# Editing an antibody Fv against a fungal bromodomain

The starting design was an antibody Fv that sat across helices and loops of a bromodomain-containing protein from Favolaschia claudopus. Nothing here was measured: both the structures and the effects on binding were computed.

Target sequence: MDMGQWLFCSATILKLKKQNFAYPFLRPVDYVMLCLPQYPSIVRNPMDLSTIERKLESSNPEHLDSNPDHPRYLNVDEYIADVRLMVNNCLLFNGPENPVSGMAKRLEEAFDEEIKNIPAPGEVWRWSNCCSGSCSLTL

Starting design: VH: QVQLVQSGAEVKKPGSSVKVSCKASGYTSEFELINWVRQAPGQGLEWMGRVDPYTGDTDYAEKFKKRVTITADKSTSTAYMELSSLRSEDTAVYYCARTGLFGGIFDYWGQGTLVTVSS VL: EIVLTQSPDFQSVTPKEKVTITCSANSAIKYLYWYQQKPDQSPKLWVHGTSILQSGVPSRFSGSGSGTDFTLTINSLEAEDAATYYCHHQSSDSSTFGGGTKVEIK

A model of the two together, with the target as the first chain:
Amino acid sequence: MDMGQWLFCSATILKLKKQNFAYPFLRPVDYVMLCLPQYPSIVRNPMDLSTIERKLESSNPEHLDSNPDHPRYLNVDEYIADVRLMVNNCLLFNGPENPVSGMAKRLEEAFDEEIKNIPAPGEVWRWSNCCSGSCSLTL
Amino acid sequence: QVQLVQSGAEVKKPGSSVKVSCKASGYTSEFELINWVRQAPGQGLEWMGRVDPYTGDTDYAEKFKKRVTITADKSTSTAYMELSSLRSEDTAVYYCARTGLFGGIFDYWGQGTLVTVSS
Amino acid sequence: EIVLTQSPDFQSVTPKEKVTITCSANSAIKYLYWYQQKPDQSPKLWVHGTSILQSGVPSRFSGSGSGTDFTLTINSLEAEDAATYYCHHQSSDSSTFGGGTKVEIK
Repeated sequence: MDMGQWLFCSATILKLKKQNFAYPFLRPVDYVMLCLPQYPSIVRNPMDLSTIERKLESSNPEHLDSNPDHPRYLNVDEYIADVRLMVNNCLLFNGPENPVSGMAKRLEEAFDEEIKNIPAPGEVWRWSNCCSGSCSLTL
Repeated sequence: QVQLVQSGAEVKKPGSSVKVSCKASGYTSEFELINWVRQAPGQGLEWMGRVDPYTGDTDYAEKFKKRVTITADKSTSTAYMELSSLRSEDTAVYYCARTGLFGGIFDYWGQGTLVTVSS
Repeated sequence: EIVLTQSPDFQSVTPKEKVTITCSANSAIKYLYWYQQKPDQSPKLWVHGTSILQSGVPSRFSGSGSGTDFTLTINSLEAEDAATYYCHHQSSDSSTFGGGTKVEIK
């Protein structure tokens, strides 16, 4: 994952976290507190936005985390797979009709719209002025 | 332990409105939906609608969509159901009920609020 | 929109006999809930996740089914089981109850 891709993926996660319907996905599912004892047997590989964000922090090309106990993304495809995993875990456990699964699909739609502009390897991605209310890819 | 406590019984005239409150007390999770369900005398359970107290988003049953407004106040942990243009067939016990956002594993019912619509 | 059709509307059953209540959905659903309601009481969650008995529910109750067809069974009816039973489904934009099945002791 190069610097342009890393910046783009990091910005995308921050945009997703700001969505009103993202709140169920901000932290790992606390199946003990929610009294969902079957959750870990059904969802074998849990995923959430905070875990994705932590893995992105470990993936900064200028400050790669070399600690083997800290997972990181080698490429954009691994990052995308984690977003898909988060959504698919919700559909698997709750079923497609459940309200929270509707929220997961809305989150995935927002993600899909953002990644249409994901930079190719070696493309220079630059922050536009986000303080003016918009961010864009500049090549 | 969660408890749902509803406002008291009301007697209303046809054409008026009623607003029933449902206060959550005890430990609550932000991953919950508050539903409103009514039951006319000798009849079954009829879902009216629900609110997500975190987002304010609502879903209404088609039958009630034009007459019901469901709201939530996060600061007081209270949900409200307002039914307008009351008719005699709206005489019922109105329940609030909580369902879990994840898997629906937690379900608590209020004690019910009798609304009587008579001239 | 999911519609739940419950059958029968009413059963009068001899004590110790088997009770079977059916709930049919108009399209496939993953989870169904059952509620017990006695006169002048709020409904109580009885079975969740189609087949998982709520705490304190006697083992003579069982829930089963998948797709569009679900059942609640009382293997040997006790006097305290006389009540009205409702099936329930929650979806992304709605929630639906079956019409109810009143069970009486014969």

Binder residues carry H: (heavy chain) or L: (light chain), and target residues have no prefix. Numbering is sequential along each chain.

In CDR-H3, H:L101 and H:F102 covered a largely nonpolar patch formed by Y23, P24, L34, L36, V100 and M103. CDR-H1 lay alongside, while CDR-H2 gathered around Y23 and reached R106. The light chain followed the stretch from L92 to P99. Each variant was built from, and compared with, the best design so far, called the template.

## 1. L:Y31V

In CDR-L1, L:Y31 hydrogen-bonded to the backbone of F93. Valine there was predicted to be very harmful. The variant could not be placed reliably, so the cause was uncertain, though a short, branched, nonpolar side chain may have suited this polar spot poorly.

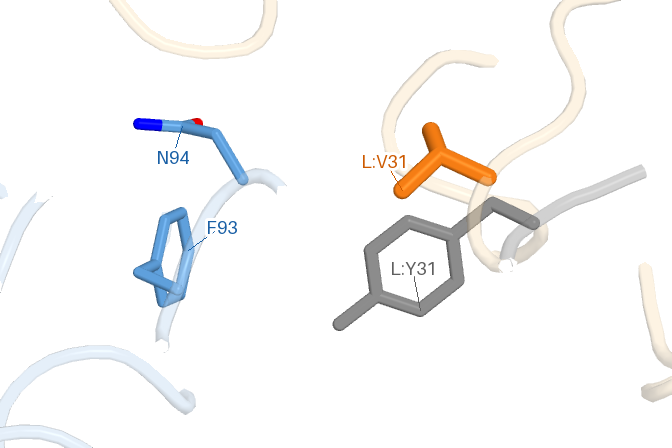
L:Y31V near F93 and N94, with the old side chain gray, the new one orange and target residues blue. Dashes in these pictures mark polar contacts in a single prediction; the description keeps to bonds found in a majority of the models.

## 2. H:F102L

The ring of H:F102 lay against P24, L34, L36 and V100. With leucine, predicted affinity was lower, and no dependable binding geometry emerged. Since leucine is also hydrophobic, the patch probably needed the size or flat shape of the ring.

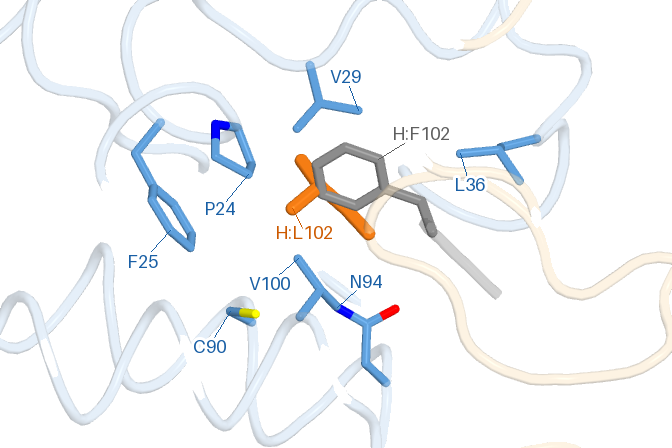
H:F102L among target residues including P24, V29, L36 and V100.

## 3. H:D57E

H:D57, in CDR-H2, formed a salt bridge with R106 on a target helix. Lengthening it to glutamate was predicted to be helpful, and the edit entered the template. The bridge remained, and the extra methylene may have let the charges meet with less strain.

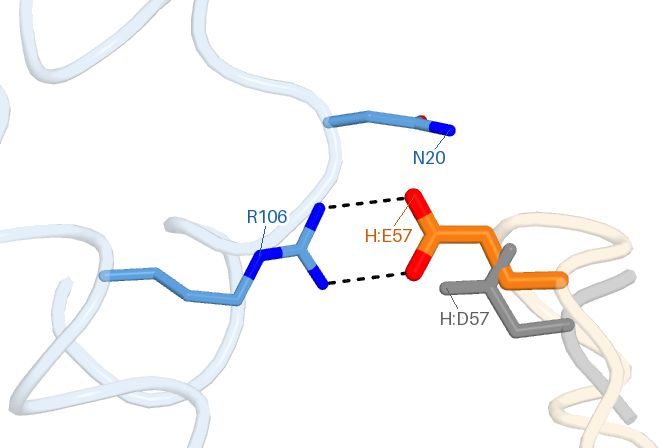
H:D57E beside N20 and R106.

## 4. H:T55A + H:F102D

H:T55, in CDR-H2, rested against N20 and Y23, while H:F102 now touched V29, L34, L36 and V100. Predicted affinity was far lower for this pair, and the modelled complex was unreliable. Burying a carboxylate among nonpolar side chains is costly, which made aspartate the likelier culprit, although the edits were not separated.

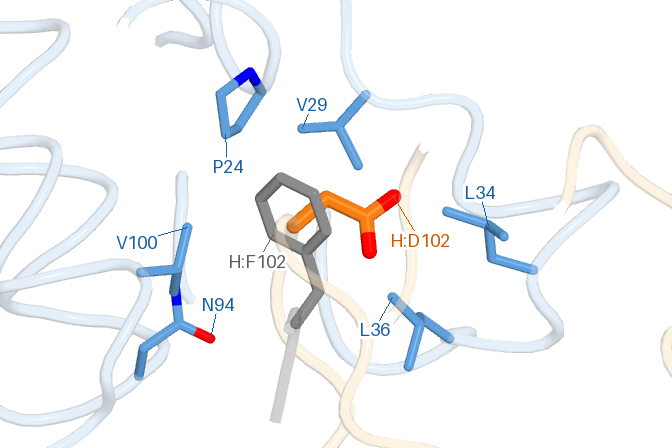
H:F102D with P24, V29, L34, L36, N94 and V100.

## 5. H:T55V + L:K30R + L:S92P

H:T55 contacted N20 and Y23, L:K30 in CDR-L1 grazed P96 and E97, and L:S92 in CDR-L3 shared a backbone-to-backbone hydrogen bond with E97. The combination was predicted to be harmful.

L:R30 met G95 and formed hydrogen bonds with E97 and the backbone of target L92. However, H:V55 kept only Y23, and L:P92, lacking an amide hydrogen, touched E97 without the old bond. Those losses, or the cost of ordering a flexible arginine, may have outweighed the gains.

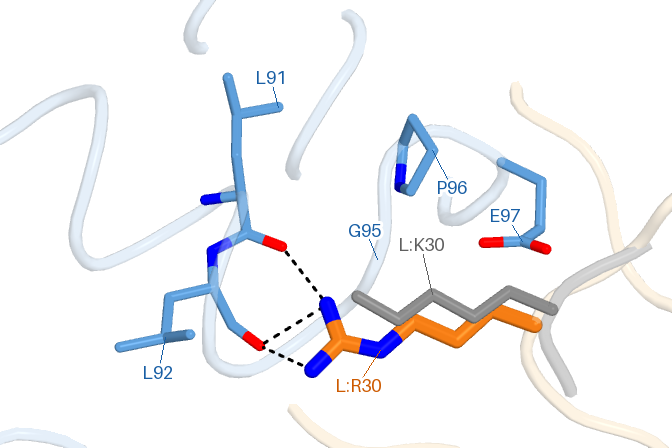
L:K30R near target L92, G95, P96 and E97, with the old binder laid onto the new pose.

## 6. H:D52N + H:L101F

H:D52, in CDR-H2, leaned on Y23 and hydrogen-bonded to it, and H:L101 fitted among Y23, P24, V100 and M103. Editing both gave much lower predicted affinity and no trustworthy placement. Phenylalanine may have been too bulky, or neutral asparagine a poorer partner for the tyrosine.

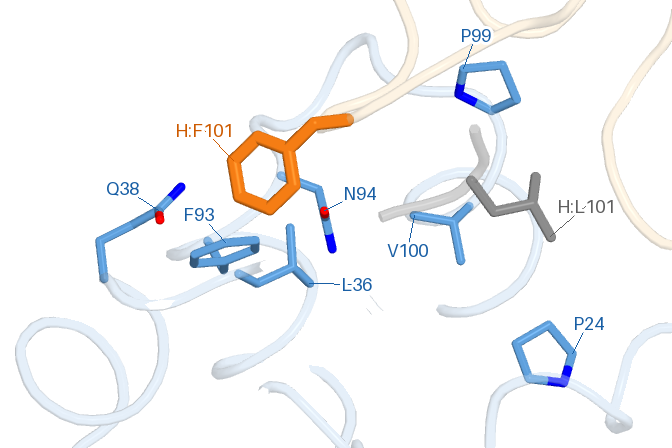
H:L101F near P24, L36, P99 and V100, with the variant laid onto the earlier design's pose.

## 7. H:T55V + L:K30R + L:Y31S

In the template, H:T55 met N20 and Y23, L:K30 skimmed P96 and E97, and L:Y31 lay against G95. Predicted affinity came out lower.

H:V55 again lost N20. L:R30 stretched along G95, P96 and E97, with a backbone hydrogen bond to E97, which L:S31 only brushed. Elsewhere, H:F102 lost V29, perhaps through a shift of the Fv. Sharing H:T55V + L:K30R with variant 5 cast suspicion on that pair without isolating either edit.

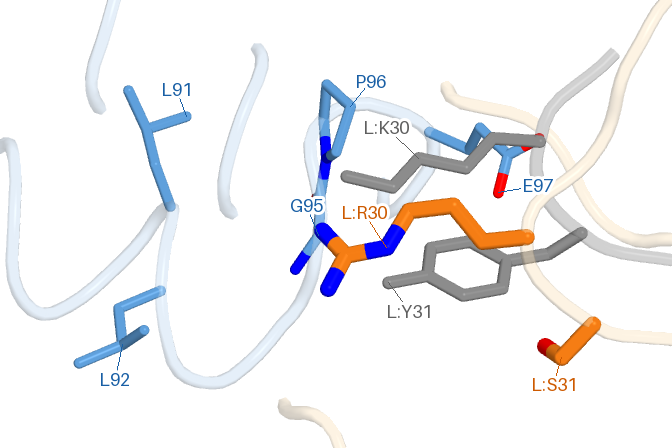
L:K30R + L:Y31S beside target L91, L92, G95, P96 and E97.

## 8. H:T55V + H:G100R + L:S92P

H:G100, in CDR-H3, had no lasting contact with the target, whereas H:T55 touched N20 and Y23 and L:S92 held its backbone bond with E97. This set was predicted to be very helpful, and all three edits were carried forward.

H:V55 kept both neighbours, L:P92 sat against E97 and G102, and H:R100 just reached L34 and N98. H:E57 gained a hydrogen bond to N20 and L:Y31 a backbone one to E97, while H:Y27 lost contact with M33. Proline may have stiffened its loop usefully, but the same valine and proline had appeared in variant 5. The difference therefore lay in adding H:R100, keeping L:K30, or both, and the arginine's faint contacts did not explain so large a gain.

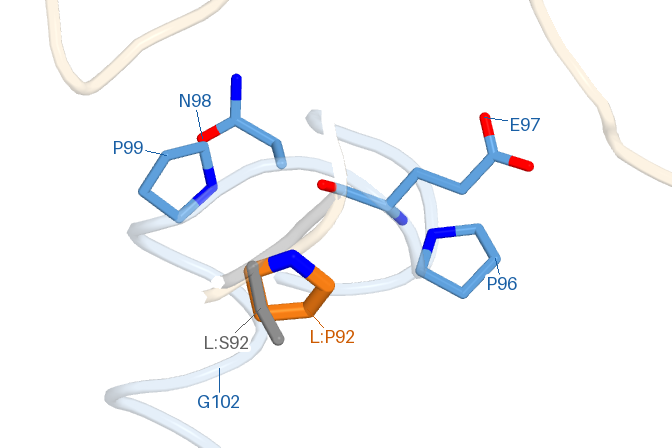
L:S92P with P96, E97, N98, P99 and G102.

## 9. H:F31Y + L:Y31R

H:F31, in CDR-H1, covered Y23, P24 and L34, and L:Y31 had its backbone hydrogen bond to E97. Predicted affinity was essentially unchanged, so the template stayed. Both new residues kept those contacts, plausibly because tyrosine preserved the ring and a backbone bond needs no particular side chain.

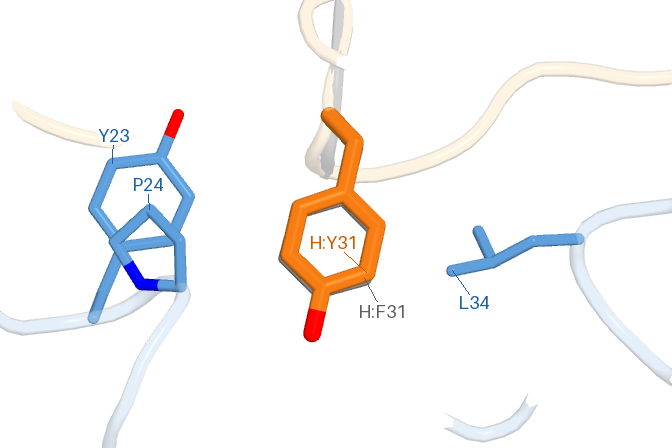
H:F31Y beside Y23, P24 and L34.

## 10. H:R100E + L:K30Y + L:H89Y

H:R100 lightly touched L34 and N98, L:K30 met P96 and made a backbone hydrogen bond to E97, and L:H89 in CDR-L3 rested on E97. Together, the replacements were predicted to be strongly harmful.

H:E100 still brushed L34, L:Y30 kept P96 and the bond, and both tyrosines contacted E97. Farther off, H:E30 lost a backbone hydrogen bond to Y23 and H:R50 lost P99. Removing two positive charges and adding a negative one may have disfavoured a site containing acidic E97.

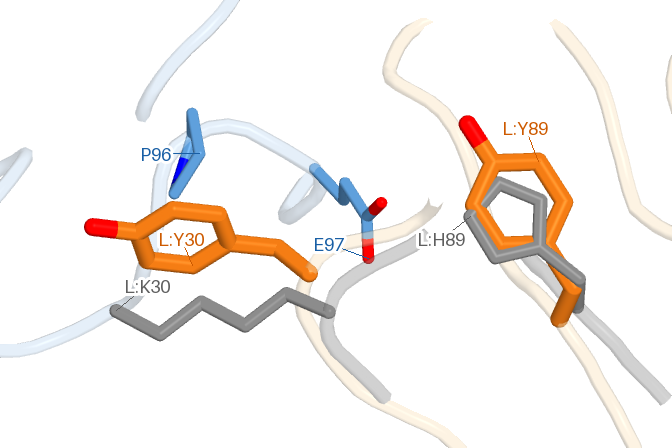
L:K30Y + L:H89Y next to P96 and E97.

## 11. H:Y54Q + L:Y31S

H:Y54, in CDR-H2, lay against Y23, and L:Y31 held E97 through a backbone hydrogen bond. Predicted affinity was higher, and this variant became the template.

H:Q54 maintained the Y23 contact, while L:S31 kept the backbone bond and added another hydrogen bond to E97. A small hydroxyl suits a glutamate neighbour, but the same serine had hardly reached E97 in variant 7. Any benefit thus seemed to depend on its surroundings, and H:Q54 may have contributed.

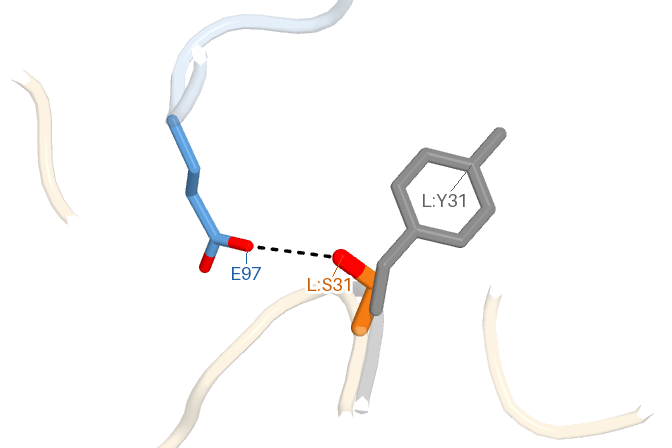
L:Y31S beside E97.

## 12. H:F31Y

H:F31, still against Y23, P24 and L34, was now edited alone. Tyrosine was predicted to be harmless but offered no gain, and it was not kept. The contacts were the same, suggesting that the ring did the work and the hydroxyl was merely tolerated.

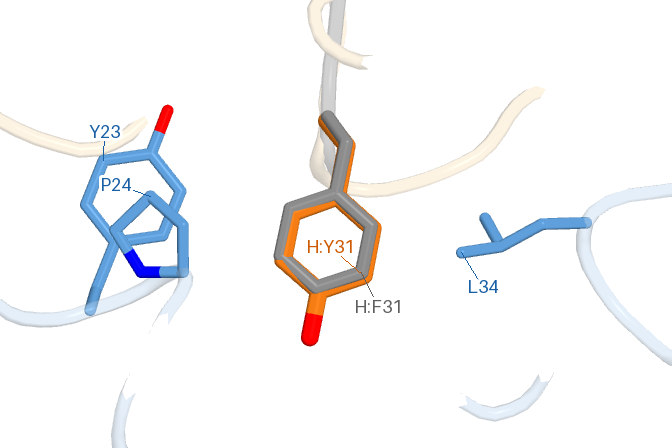
H:F31Y with Y23, P24 and L34.

## 13. H:Y27L + H:D52Q + L:S31I

All three old residues made hydrogen bonds: H:Y27 in CDR-H1 to the M33 backbone, H:D52 to Y23, and L:S31 to E97. The variant had far lower predicted affinity, and its position on the target was uncertain. Leucine and isoleucine side chains cannot hydrogen-bond, and glutamine altered both reach and charge, so any of the three could have been responsible.

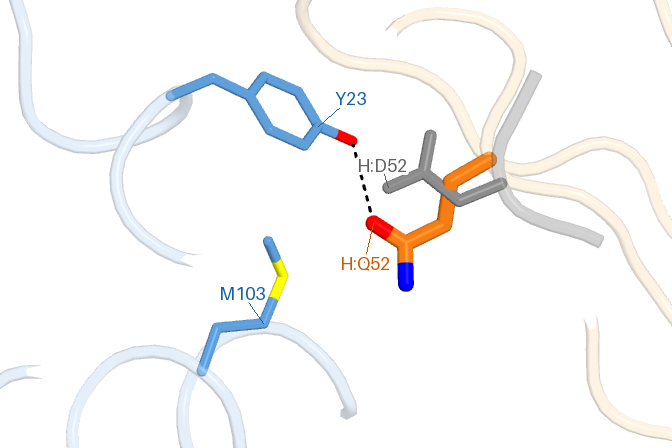
H:D52Q near Y23 and M103.

## 14. H:Y27W + L:P92T

H:Y27 bonded to the M33 backbone, and L:P92 touched E97 and G102. The pair left predicted affinity about level and was not adopted. H:W27 only skimmed M33, whereas L:T92 kept both neighbours and restored the backbone-to-backbone bond with E97. A loss and a gain may have cancelled, or both positions may have been permissive.

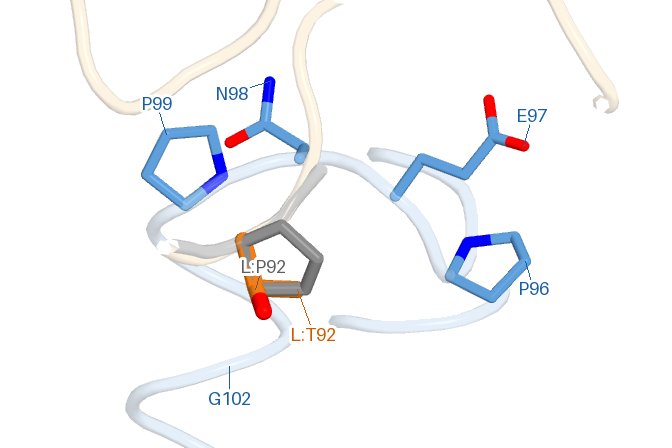
L:P92T alongside P96, E97, N98, P99 and G102.

## 15. H:R100S + H:G103K + L:S31G

By now H:R100 hydrogen-bonded to the L34 backbone. H:G103, also in CDR-H3, made a backbone bond to N94, and L:S31 held E97. These edits were predicted to be harmful.

H:S100 made no persistent contact, H:K103 lost N94 and merely grazed N98, and L:G31 retained only the backbone bond. H:L101 gave up V100 and gained a backbone bond to N98. Lost hydrogen bonds and a rearranged CDR-H3 were both plausible causes.

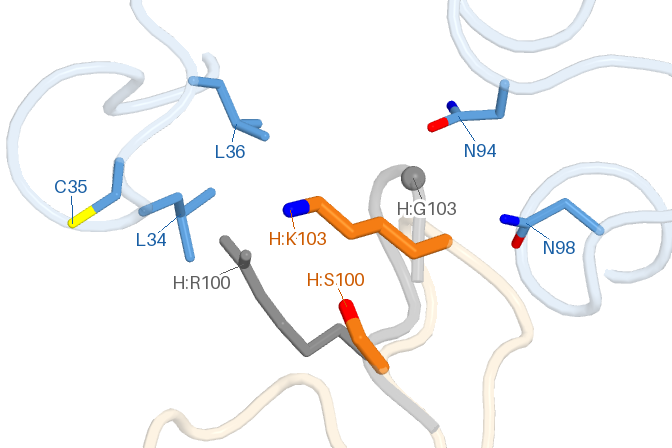
H:R100S + H:G103K near L34, C35, L36, N94 and N98.

## 16. H:L33P + H:T99G

H:L33, in CDR-H1, sat against P99, while H:T99 in CDR-H3 had no regular target partner. Predicted affinity fell steeply, and no convincing complex was found. Proline restricts a backbone and glycine loosens one, so either could have disturbed the support of the binding loops.

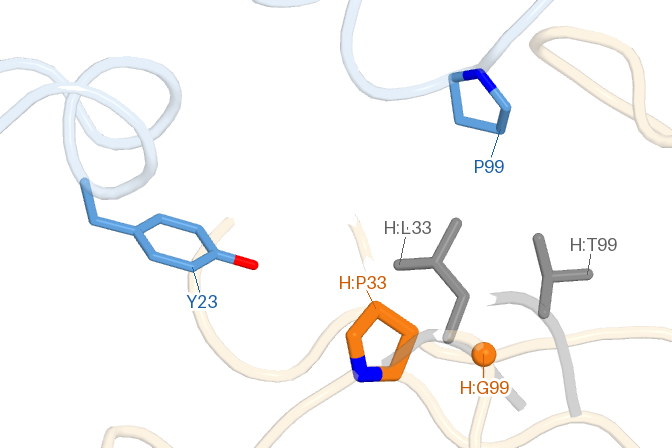
H:L33P + H:T99G with Y23 and P99.

## The final design and what the target favoured

The best design was variant 11, carrying H:Y54Q + H:T55V + H:D57E + H:G100R + L:Y31S + L:S92P. Its predicted affinity was far higher than that of the start, and its interface was modelled with confidence.

Final design: VH: QVQLVQSGAEVKKPGSSVKVSCKASGYTSEFELINWVRQAPGQGLEWMGRVDPQVGETDYAEKFKKRVTITADKSTSTAYMELSSLRSEDTAVYYCARTRLFGGIFDYWGQGTLVTVSS VL: EIVLTQSPDFQSVTPKEKVTITCSANSAIKSLYWYQQKPDQSPKLWVHGTSILQSGVPSRFSGSGSGTDFTLTINSLEAEDAATYYCHHQSPDSSTFGGGTKVEIK

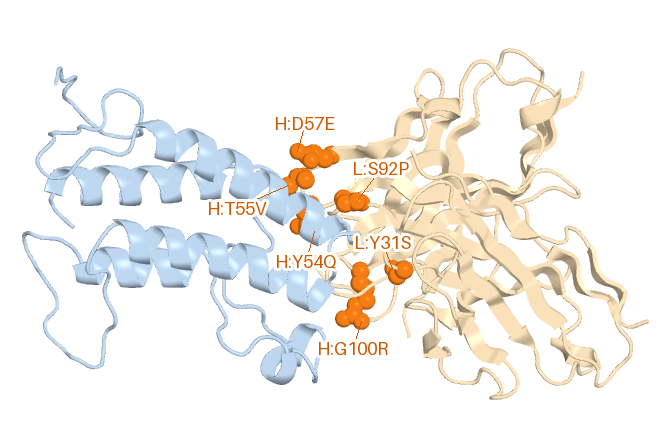
The whole final complex, with the target pale blue, the binder pale orange and side chains that differ from the start as orange spheres.

The predictions favoured a hydrophobic centre: H:F102 against L34, L36 and V100, H:L101 against Y23, V100 and M103, H:L33 on P99, and either phenylalanine or tyrosine at H:31. Around it they favoured well-placed polar groups, most clearly H:E57 opposite R106. H:D52 on Y23, H:R100 at the L34 backbone, H:G103 at N94, and L:K30 and L:S31 at E97 completed the rim, although their support came from combined edits. H:27 and L:92 appeared more tolerant.

Single edits argued against leucine at H:102 and valine at L:31. Combined edits, less decisively, argued against charge at H:102, bulk at H:101 or H:103, replacing H:D52, an acid at H:100, and proline at H:33 with glycine at H:99. Overall, the predictions favoured keeping the nonpolar centre intact while adjusting reach, charge and hydrogen bonding around its edge.